User: A methionine sits beside a tyrosine on a helix of my target, the chloroplast 50S ribosomal protein L23. What does an antibody Fv need to bind there?

The target sequence is: MKKIEDSNTLVFIVDLRAGKKKIKDAVKKMYDIQTKKVNTLIRPDGTKKAYVRLTPDYDALDVANKIGII

The starting Fv is: VH: EVQLVQSGAEVKKPGASVKVSCKASGYDFEKYNIHWVRQAPGQGLEWIGGILVIFGQAFYRRKFQGRVTMTADTSTSTVYMELSSLRSEDTAVYYCARVGTPSSQYFAYWGQGTLVTVSS VL: DVQVTQSPSSLSASVGDRVTITCRSSQSLLSKYYENFFSWYLHKPGKAPQLLIYEVSNRASGVPDRFSGSGSGTDFTLTISSLQPEDFATYYCQQVYEGQSTFGQGTKVEIK

Modelled complex:
Amino acid sequence: MKKIEDSNTLVFIVDLRAGKKKIKDAVKKMYDIQTKKVNTLIRPDGTKKAYVRLTPDYDALDVANKIGII
Amino acid sequence: EVQLVQSGAEVKKPGASVKVSCKASGYDFEKYNIHWVRQAPGQGLEWIGGILVIFGQAFYRRKFQGRVTMTADTSTSTVYMELSSLRSEDTAVYYCARVGTPSSQYFAYWGQGTLVTVSS
Amino acid sequence: DVQVTQSPSSLSASVGDRVTITCRSSQSLLSKYYENFFSWYLHKPGKAPQLLIYEVSNRASGVPDRFSGSGSGTDFTLTISSLQPEDFATYYCQQVYEGQSTFGQGTKVEIK
């Protein structure tokens, strides 16, 4: 899956109770970046993944490599 | 003032686990990642892994995958590293370190270190 | 995993000497994603490591200007222009590649 590079998207593992707005606000607060869209997926094992698409003026692969979440 | 204060020295037997704490103060705890680095006697620095504090998401050096767990408690501004199935080679000083910026992996602030001794 | 080879392993020098320490990575950092992911640390026995240089060439807060960093690709250098008594220590480079940090094995700078 090439989501980070192909779609300018960061992937996080978040708390089940974290909503899209809270995730978007957290990413903006932490990294001072703008997000285009946030989608979430709950896995069968009970974990929640957040897919955070960045605006074109930010590079998700650059951010992911800097913070260690590849 | 940024401070990272670690728990005290531990003496463990092979096969046991150790949990080291790192209490952070002087900054917005959730804004910066915390990493763990160790140094065995006579050896260099070795990166163990880090934790994305805001989401509680840990990521580990491949060789530690399956033996290490990193967690964060935002209510106490404390990060924990637990290393299981200890061997004599795990004898080291363990440091927690905070990154310089939220989107970086260089370590600008360091805890005082925690000596973990593994001996039969 | 990326290998980072630091040289020399140790050196002897006098106060006032120019000291150069090099690190070579098994993985090139010429991509825009990795270009600036290289740092240098000072470490003395009984103390925590201290950041000296981040992102190849930037001095950390409080680090004297006798310390400088340079490099690109696979080869990176820390230079101490005029060694001081407090600079006798072990120095480590650090590379970040694909989210993984790797330290060099260290260079011990000893009094001659």
């Amino acid at each position: 899956m090439k989501k980070i590079e192909d779609s300018n998207t960061l992937v996080f593992i978040v708390d089940l109770r974290a909503g899209k707005k809270k995730i978007k606000d957290a990413v903006k607060k932490m990294y001072d970046i703008q997000t285009k869209k946030v989608n979430t997926l709950i896995r069968p094992d009970g974990t929640k993944k957040a897919y955070v698409r960045l605006t074109p003026d930010y590079d998700a692969l650059d951010v992911a490599n800097k913070i260690g979440i590849i | 003032e940024v401070q990272l204060v670690q728990s005290g020295a531990e003496v463990k037997k092979p096969g046991a686990s150790v949990k080291v704490s790192c209490k952070a103060s002087g900054y917005d705890f959730e804004k910066y990642n915390i990493h763990w680095v160790r140094q065995a006697p006579g050896q260099g620095l070795e990166w163990i892994g880090g934790i994305l504090v805001i989401f509680g998401q840990a990521f580990y050096r491949r060789k530690f995958q399956g033996r290490v767990t990193m967690t964060a408690d935002t209510s106490t501004s404390t990060v924990y590293m637990e290393l299981s199935s200890l061997r004599s080679e795990d004898t080291a000083v363990y440091y927690c370190a905070r990154v310089g910026t939220p989107s970086s992996q260089y370590f600008a602030y360091w805890g005082q270190g925690t000596l973990v001794t593994v001996s039969s | 995993d990326v290998q980072v080879t630091q040289s020399p392993s140790s050196l002897s020098a006098s106060v006032g000497d120019r000291v150069t320490i090099t690190c070579r990575s098994s993985q090139s950092l010429l991509s825009k994603y990795y270009e600036n992911f290289f740092s240098w640390y000072l470490h003395k026995p009984g103390k925590a490591p201290q950041l000296l240089i981040y992102e190849v060439s930037n001095r950390a807060s409080g680090v004297p200007d006798r310390f400088s960093g340079s490099g690109s690709g696979t080869d990176f250098t820390l230079t101490i222009s005029s060694l001081q008594p407090e600079d006798f220590a072990t120095y480590y480079c650090q590379q970040v590649y694909e989210g993984q940090s790797t330290f060099g094995q260290g260079t011990k700078v000893e009094i001659k």

Expert: That methionine is M30, and the heavy chain (HC) covers it along with Y31 and the strand at F12 and I13. The light chain (LC) meets the stretch from D59 to K66. Numbering is sequential along each chain, and residues without HC or LC belong to the target. All structures and outcomes here come from computation, with no experiment behind them.

User: What does HC P102→I do?

Expert: Predicted binding is weaker. The CDR-H3 proline rests against M30 and Y31, whereas the isoleucine variant cannot be placed reliably. Proline's ring may hold the loop in a shape that suits this helix.

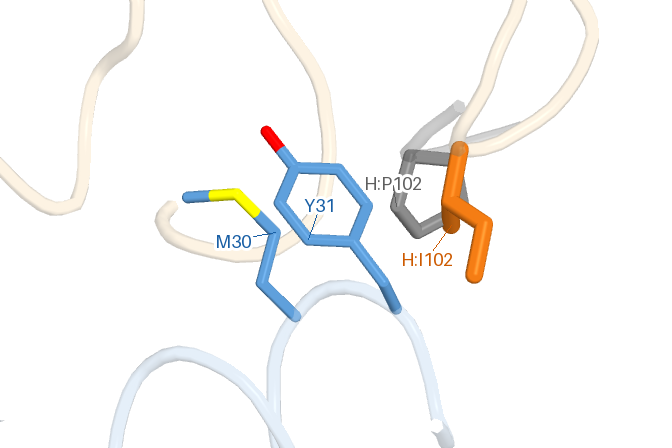
HC P102→I near M30 and Y31, with the old side chain gray, the new one orange and target residues blue. Dashes in these pictures mark polar contacts in a single prediction; a bond that most other predictions lack is treated as absent in the text.

User: And HC Q57→Y + HC S104→N + LC E98→Y?

Expert: The modelled interface deteriorates. In the parent, HC Q57 touches F12 and hydrogen-bonds to the I13 backbone, while HC S104 and LC E98 only graze the target. The variant's geometry is uncertain. Losing glutamine's bond is a plausible cost, but the mutations are not separated.

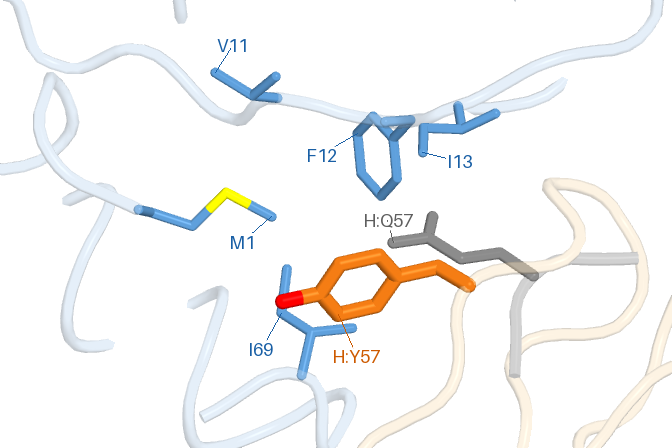
HC Q57→Y beside F12, I13 and I69.

User: How about HC Q57→Y + HC F59→Y + HC P102→M?

Expert: This variant is predicted to bind worse. It alters the glutamine bonded to I13, the phenylalanine against G68 and the proline on M30 and Y31. No dependable structure emerges, so any of them could be responsible.

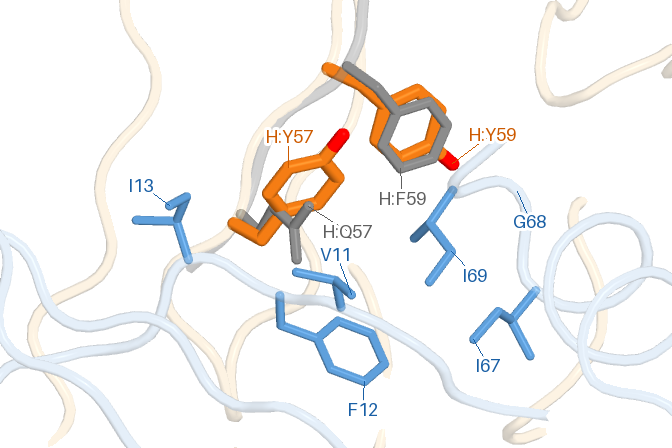
HC Q57→Y + HC F59→Y near F12, I13 and G68.

User: What happens with HC K31→W?

Expert: The mutation is computed to be unfavorable. The lysine only brushes K29 and M30, and the tryptophan's position is unresolved. A rigid double ring may fit this edge less easily than a flexible chain.

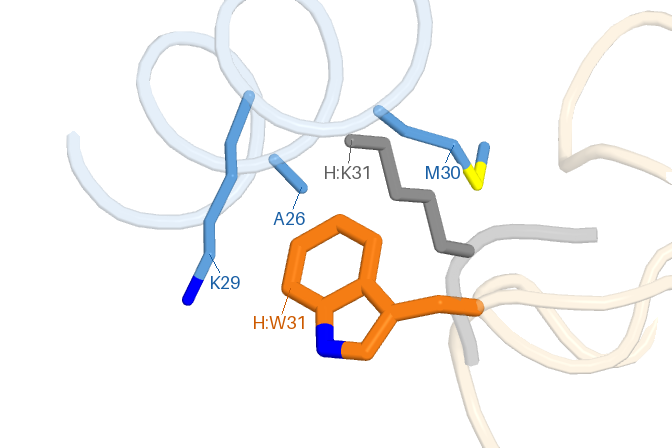
HC K31→W beside A26, K29 and M30.

User: What about HC I54→F + HC S103→L + LC F37→R?

Expert: The modelled interface improves greatly, and this variant becomes the parent. HC F54 keeps isoleucine's contacts with A26 and M30 and also reaches K22. HC L103 settles against Y31 and K66, which serine hardly met. LC R37 stays against K66, as phenylalanine did, and hydrogen-bonds to the N65 backbone.

Nearby, HC F55 shifts from A26 and V27 to M30, HC K31 gains M30, and HC L52 gains I69. Fuller nonpolar packing probably helps, though no single mutation can take the credit.

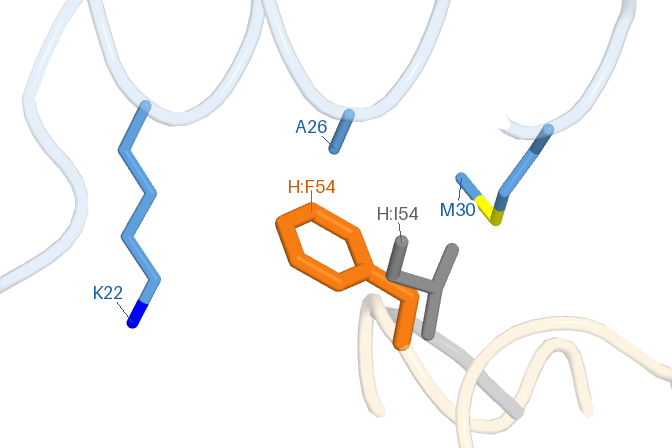
HC I54→F against K22, A26 and M30.

User: What does HC F54→M do?

Expert: Predicted binding is essentially unchanged, so the parent keeps phenylalanine. Methionine holds A26 and M30 but loses K22. Elsewhere, HC F55 regains A26 and LC R37 forms a salt bridge with D62, while HC L52 leaves I69. These shifts may offset one another.

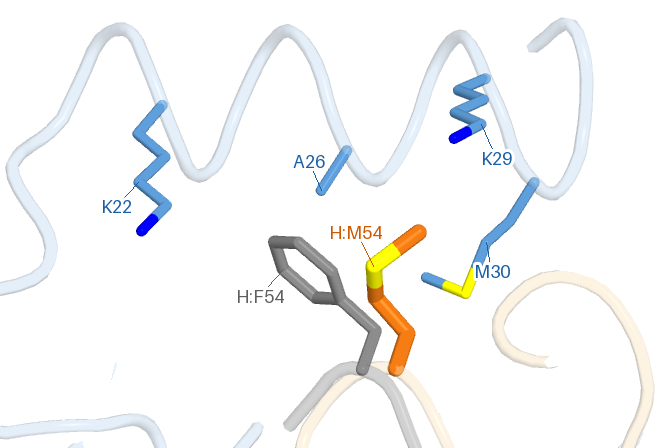
HC F54→M near K22, A26 and M30.

User: And HC P102→W?

Expert: Predicted binding is much weaker. Proline's fit against M30 and Y31 gives way to a complex that cannot be modelled with confidence. As with isoleucine, extra bulk or lost loop rigidity could be the cause.

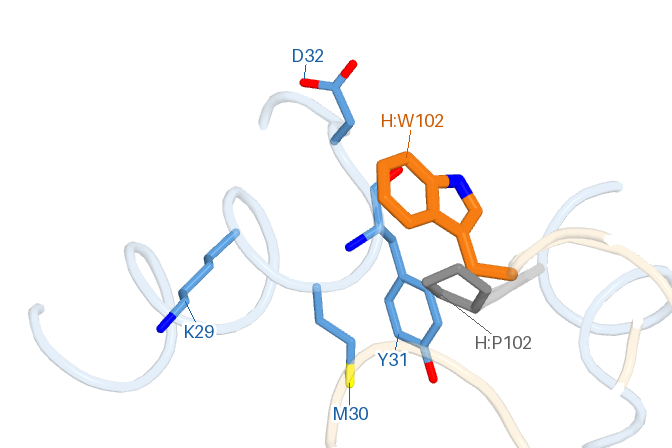
HC P102→W beside M30, Y31 and D32.

User: How does HC D28→Y + HC K31→E + HC L52→W + HC L103→W fare?

Expert: The combination is computed to be strongly unfavorable. It removes the salt bridge from HC D28 to K29 and reverses a charge beside M30. It also enlarges HC L52, which lies against F12, I67 and I69, and HC L103, which meets Y31 and K66. Crowding is plausible, but there is no trustworthy structure to show it.

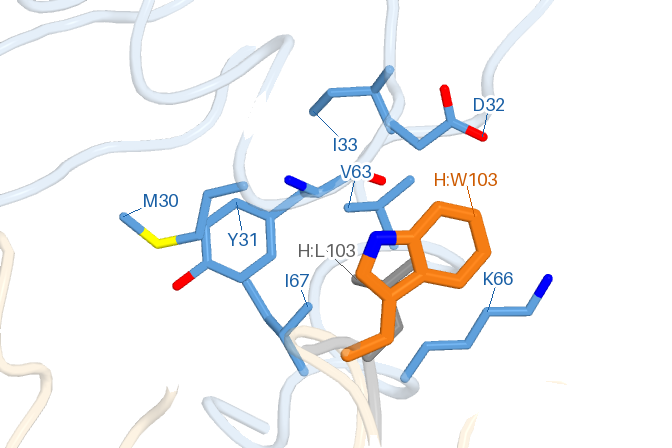
HC L103→W among Y31, V63, K66 and I67.

User: What about HC L52→A + HC Q57→F + HC L103→N + LC R37→A?

Expert: The modelled interface deteriorates sharply. Both leucines supply nonpolar packing in the parent, while HC Q57 and LC R37 bond to the backbone at I13 and N65. The replacements would be expected to give up much of this, although their own contacts remain uncertain.

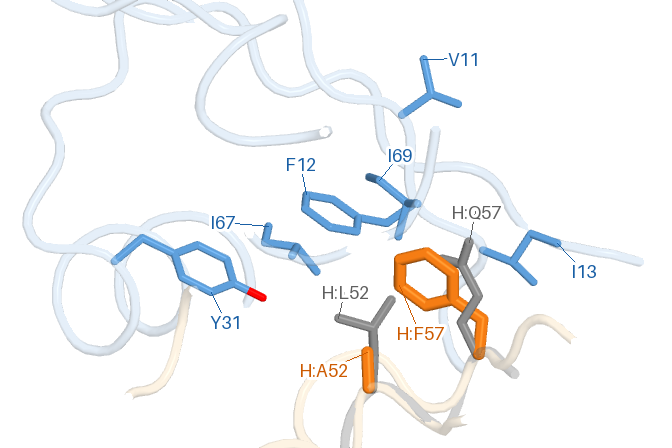
HC Q57→F + HC L52→A near F12, I13 and I69, with the variant overlaid on the parent's pose.

User: And HC N33→D + HC L52→Q + LC Y33→W?

Expert: This one is predicted to bind far worse. In the parent, HC N33 bonds to the I67 backbone, HC L52 sits among hydrophobic residues, and LC Y33 bonds to D59 while lying along L61, D62 and N65. The variant has no settled placement. Aspartate lacks asparagine's hydrogen-bond donor, glutamine adds polarity and tryptophan lacks the hydroxyl, so each might contribute.

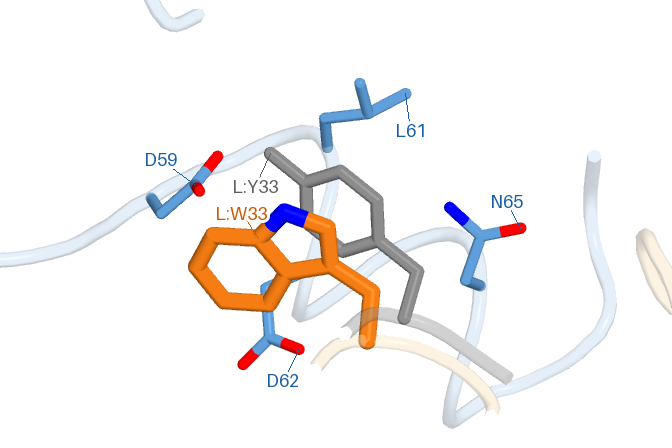
LC Y33→W near D59, L61, D62 and N65, with the variant overlaid on the parent's pose.

User: What happens with HC F54→W?

Expert: Predicted binding is stronger, and the mutation is carried forward. Tryptophan retains K22, A26 and M30 and adds I23, while LC R37 gains packing against N65. Since methionine and phenylalanine perform alike, the advantage probably comes from the broader ring covering more of the helix.

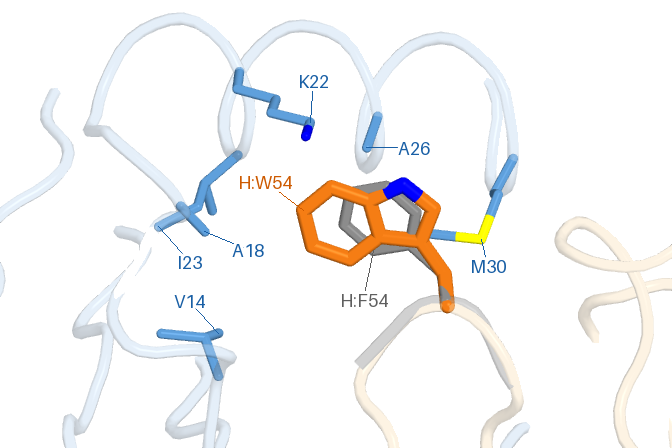
HC F54→W against K22, I23, A26 and M30.

User: How about HC N33→D + HC F55→W + LC Y33→N + LC R37→T?

Expert: Together they are computed to be highly unfavorable. HC D33 loses the bond to I67, LC N33 loses the bond to D59, and LC T37 scarcely reaches N65. HC W55 trades M30 for V27 and a hydrogen bond to Y31, and the salt bridge to K29 disappears. New backbone bonds form at N65 and K66, but apparently do not repay the losses.

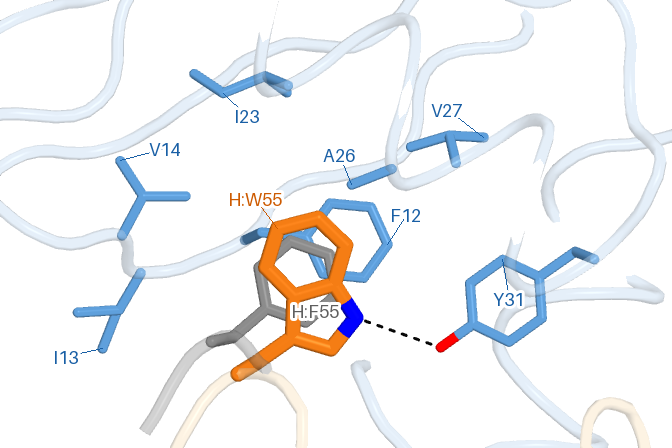
HC F55→W among F12, V14, V27 and Y31.

User: And HC D28→F + HC F55→V + LC K32→R + LC R37→F?

Expert: This variant is predicted to bind better and becomes the parent. HC F28 exchanges the K29 salt bridge for packing against K29 and M30. HC V55 keeps F12 and V14 but releases M30, which HC E30 now touches. LC R32 preserves the salt bridge to D59, and LC F37, the starting residue again, lies against N65 and K66 without arginine's hydrogen bond.

HC W54 also moves from K22 and I23 to F12 and V27. The smaller valine may make room for it, though that effect is not isolated.

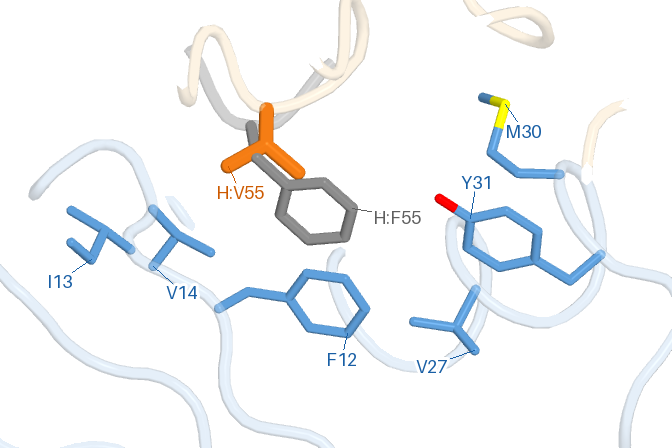
HC F55→V near F12, V14, V27 and M30.

User: What does HC F28→N + HC N33→P + HC L52→V + HC L103→I do?

Expert: The modelled interface deteriorates markedly. HC N28 only skims K29, HC P33 loses the I67 bond, and HC V52 meets I69 instead of F12 and I67. HC I103 adds the target's I33 and V63, but neighboring HC S104 and HC Q105 lose their bonds to the backbone of K66 and N65. Extra packing in one spot seems unable to cover such widespread losses.

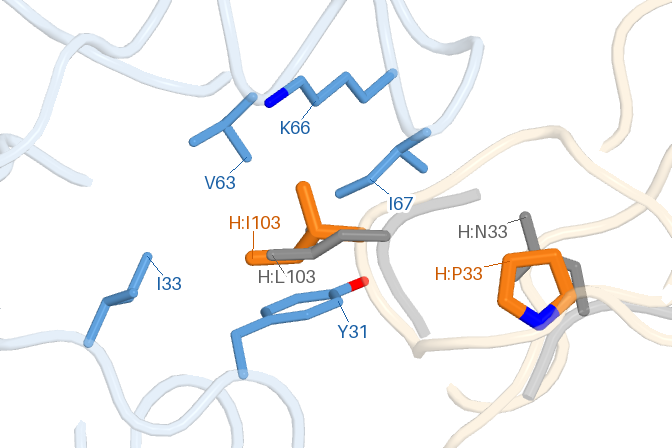
HC L103→I + HC N33→P near Y31, V63, K66 and I67.

User: What about HC N33→S alone?

Expert: The variant is predicted to bind worse. Serine makes no lasting contact where asparagine bonds to the I67 backbone, and HC L103 loses I67 too. Serine is probably too short. Aspartate and proline also lack that bond in their variants, suggesting that both reach and a donor matter.

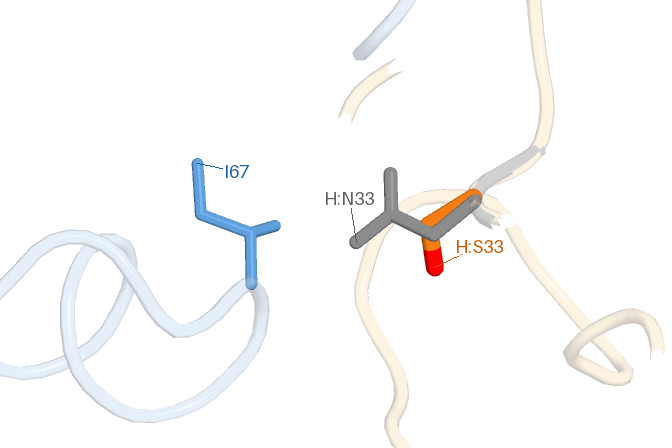
HC N33→S beside I67.

User: And HC V55→Y?

Expert: Predicted binding is far weaker. Valine fits against F12 and V14, while the tyrosine variant finds no reliable arrangement. Phenylalanine is accommodated here in earlier parents, so the trouble may be the added hydroxyl, or competition with the repositioned HC W54.

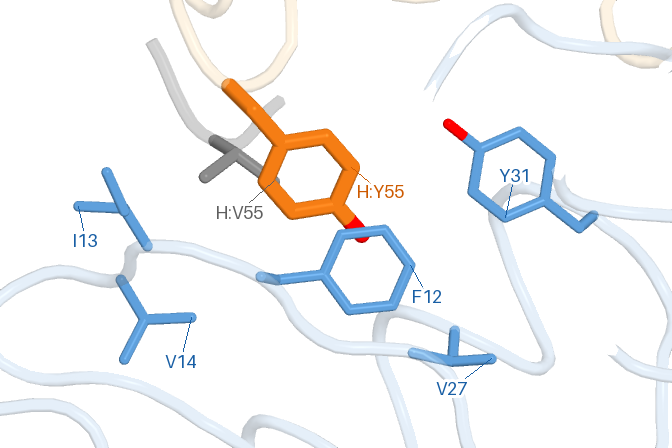
HC V55→Y among F12, V14, V27 and Y31.

User: How does HC L103→Y fare?

Expert: It is computed to be very unfavorable. Tyrosine keeps Y31 and K66, adds V63 and bonds to the Y31 backbone, but gives up I67. HC Q105 loses its hold on N65 and I67, and LC E98 leaves I70. The larger ring seems to gain its contacts at its neighbors' expense.

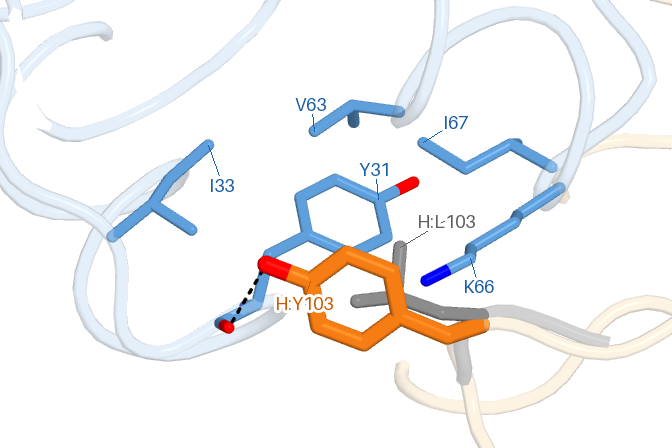
HC L103→Y near Y31, V63, K66 and I67.

User: Which design comes out best overall?

Expert: It is the current parent, which differs from the start by HC D28→F + HC I54→W + HC F55→V + HC S103→L + LC K32→R. It is predicted to bind far better than the start, with a confidently modelled interface.

Its sequence is: VH: EVQLVQSGAEVKKPGASVKVSCKASGYFFEKYNIHWVRQAPGQGLEWIGGILVWVGQAFYRRKFQGRVTMTADTSTSTVYMELSSLRSEDTAVYYCARVGTPLSQYFAYWGQGTLVTVSS VL: DVQVTQSPSSLSASVGDRVTITCRSSQSLLSRYYENFFSWYLHKPGKAPQLLIYEVSNRASGVPDRFSGSGSGTDFTLTISSLQPEDFATYYCQQVYEGQSTFGQGTKVEIK

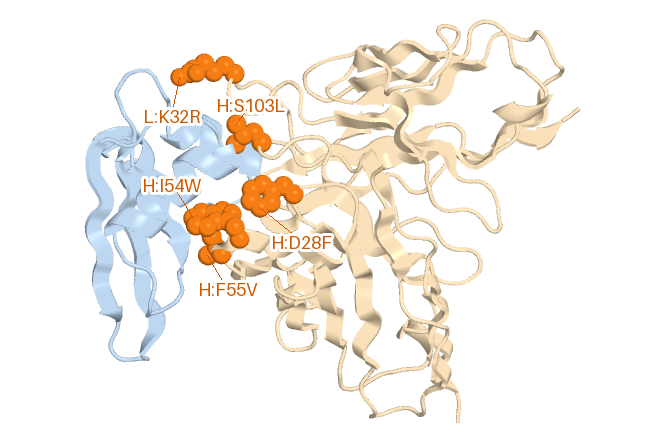
The final complex, with the target pale blue, the binder pale orange and side chains that differ from the start as orange spheres.

User: So what does this target want from a binder?

Expert: The predictions favor a closely fitted hydrophobic center. Tryptophan at HC 54 spans F12, A26, V27, M30 and Y31 and hydrogen-bonds to Y31, and it is the only gain shown by a lone mutation. Around it sit a small valine at HC 55, leucines at HC 52 and HC 103, proline at HC 102 and phenylalanine at HC 28.

They also favor hydrogen bonds to the target's backbone, from HC N33 to I67, HC Q57 to I13, HC S104 to K66 and HC Q105 to N65. The light chain meets D59 with a positive charge at LC 32 and a tyrosine at LC 33, while either phenylalanine or arginine at LC 37 can cover N65 and K66.

The predictions argue against replacing HC P102, shortening HC N33, or putting tryptophan at HC 31 or tyrosine at HC 55 or HC 103. Added bulk appears useful only where there is room for it and the neighboring backbone bonds survive.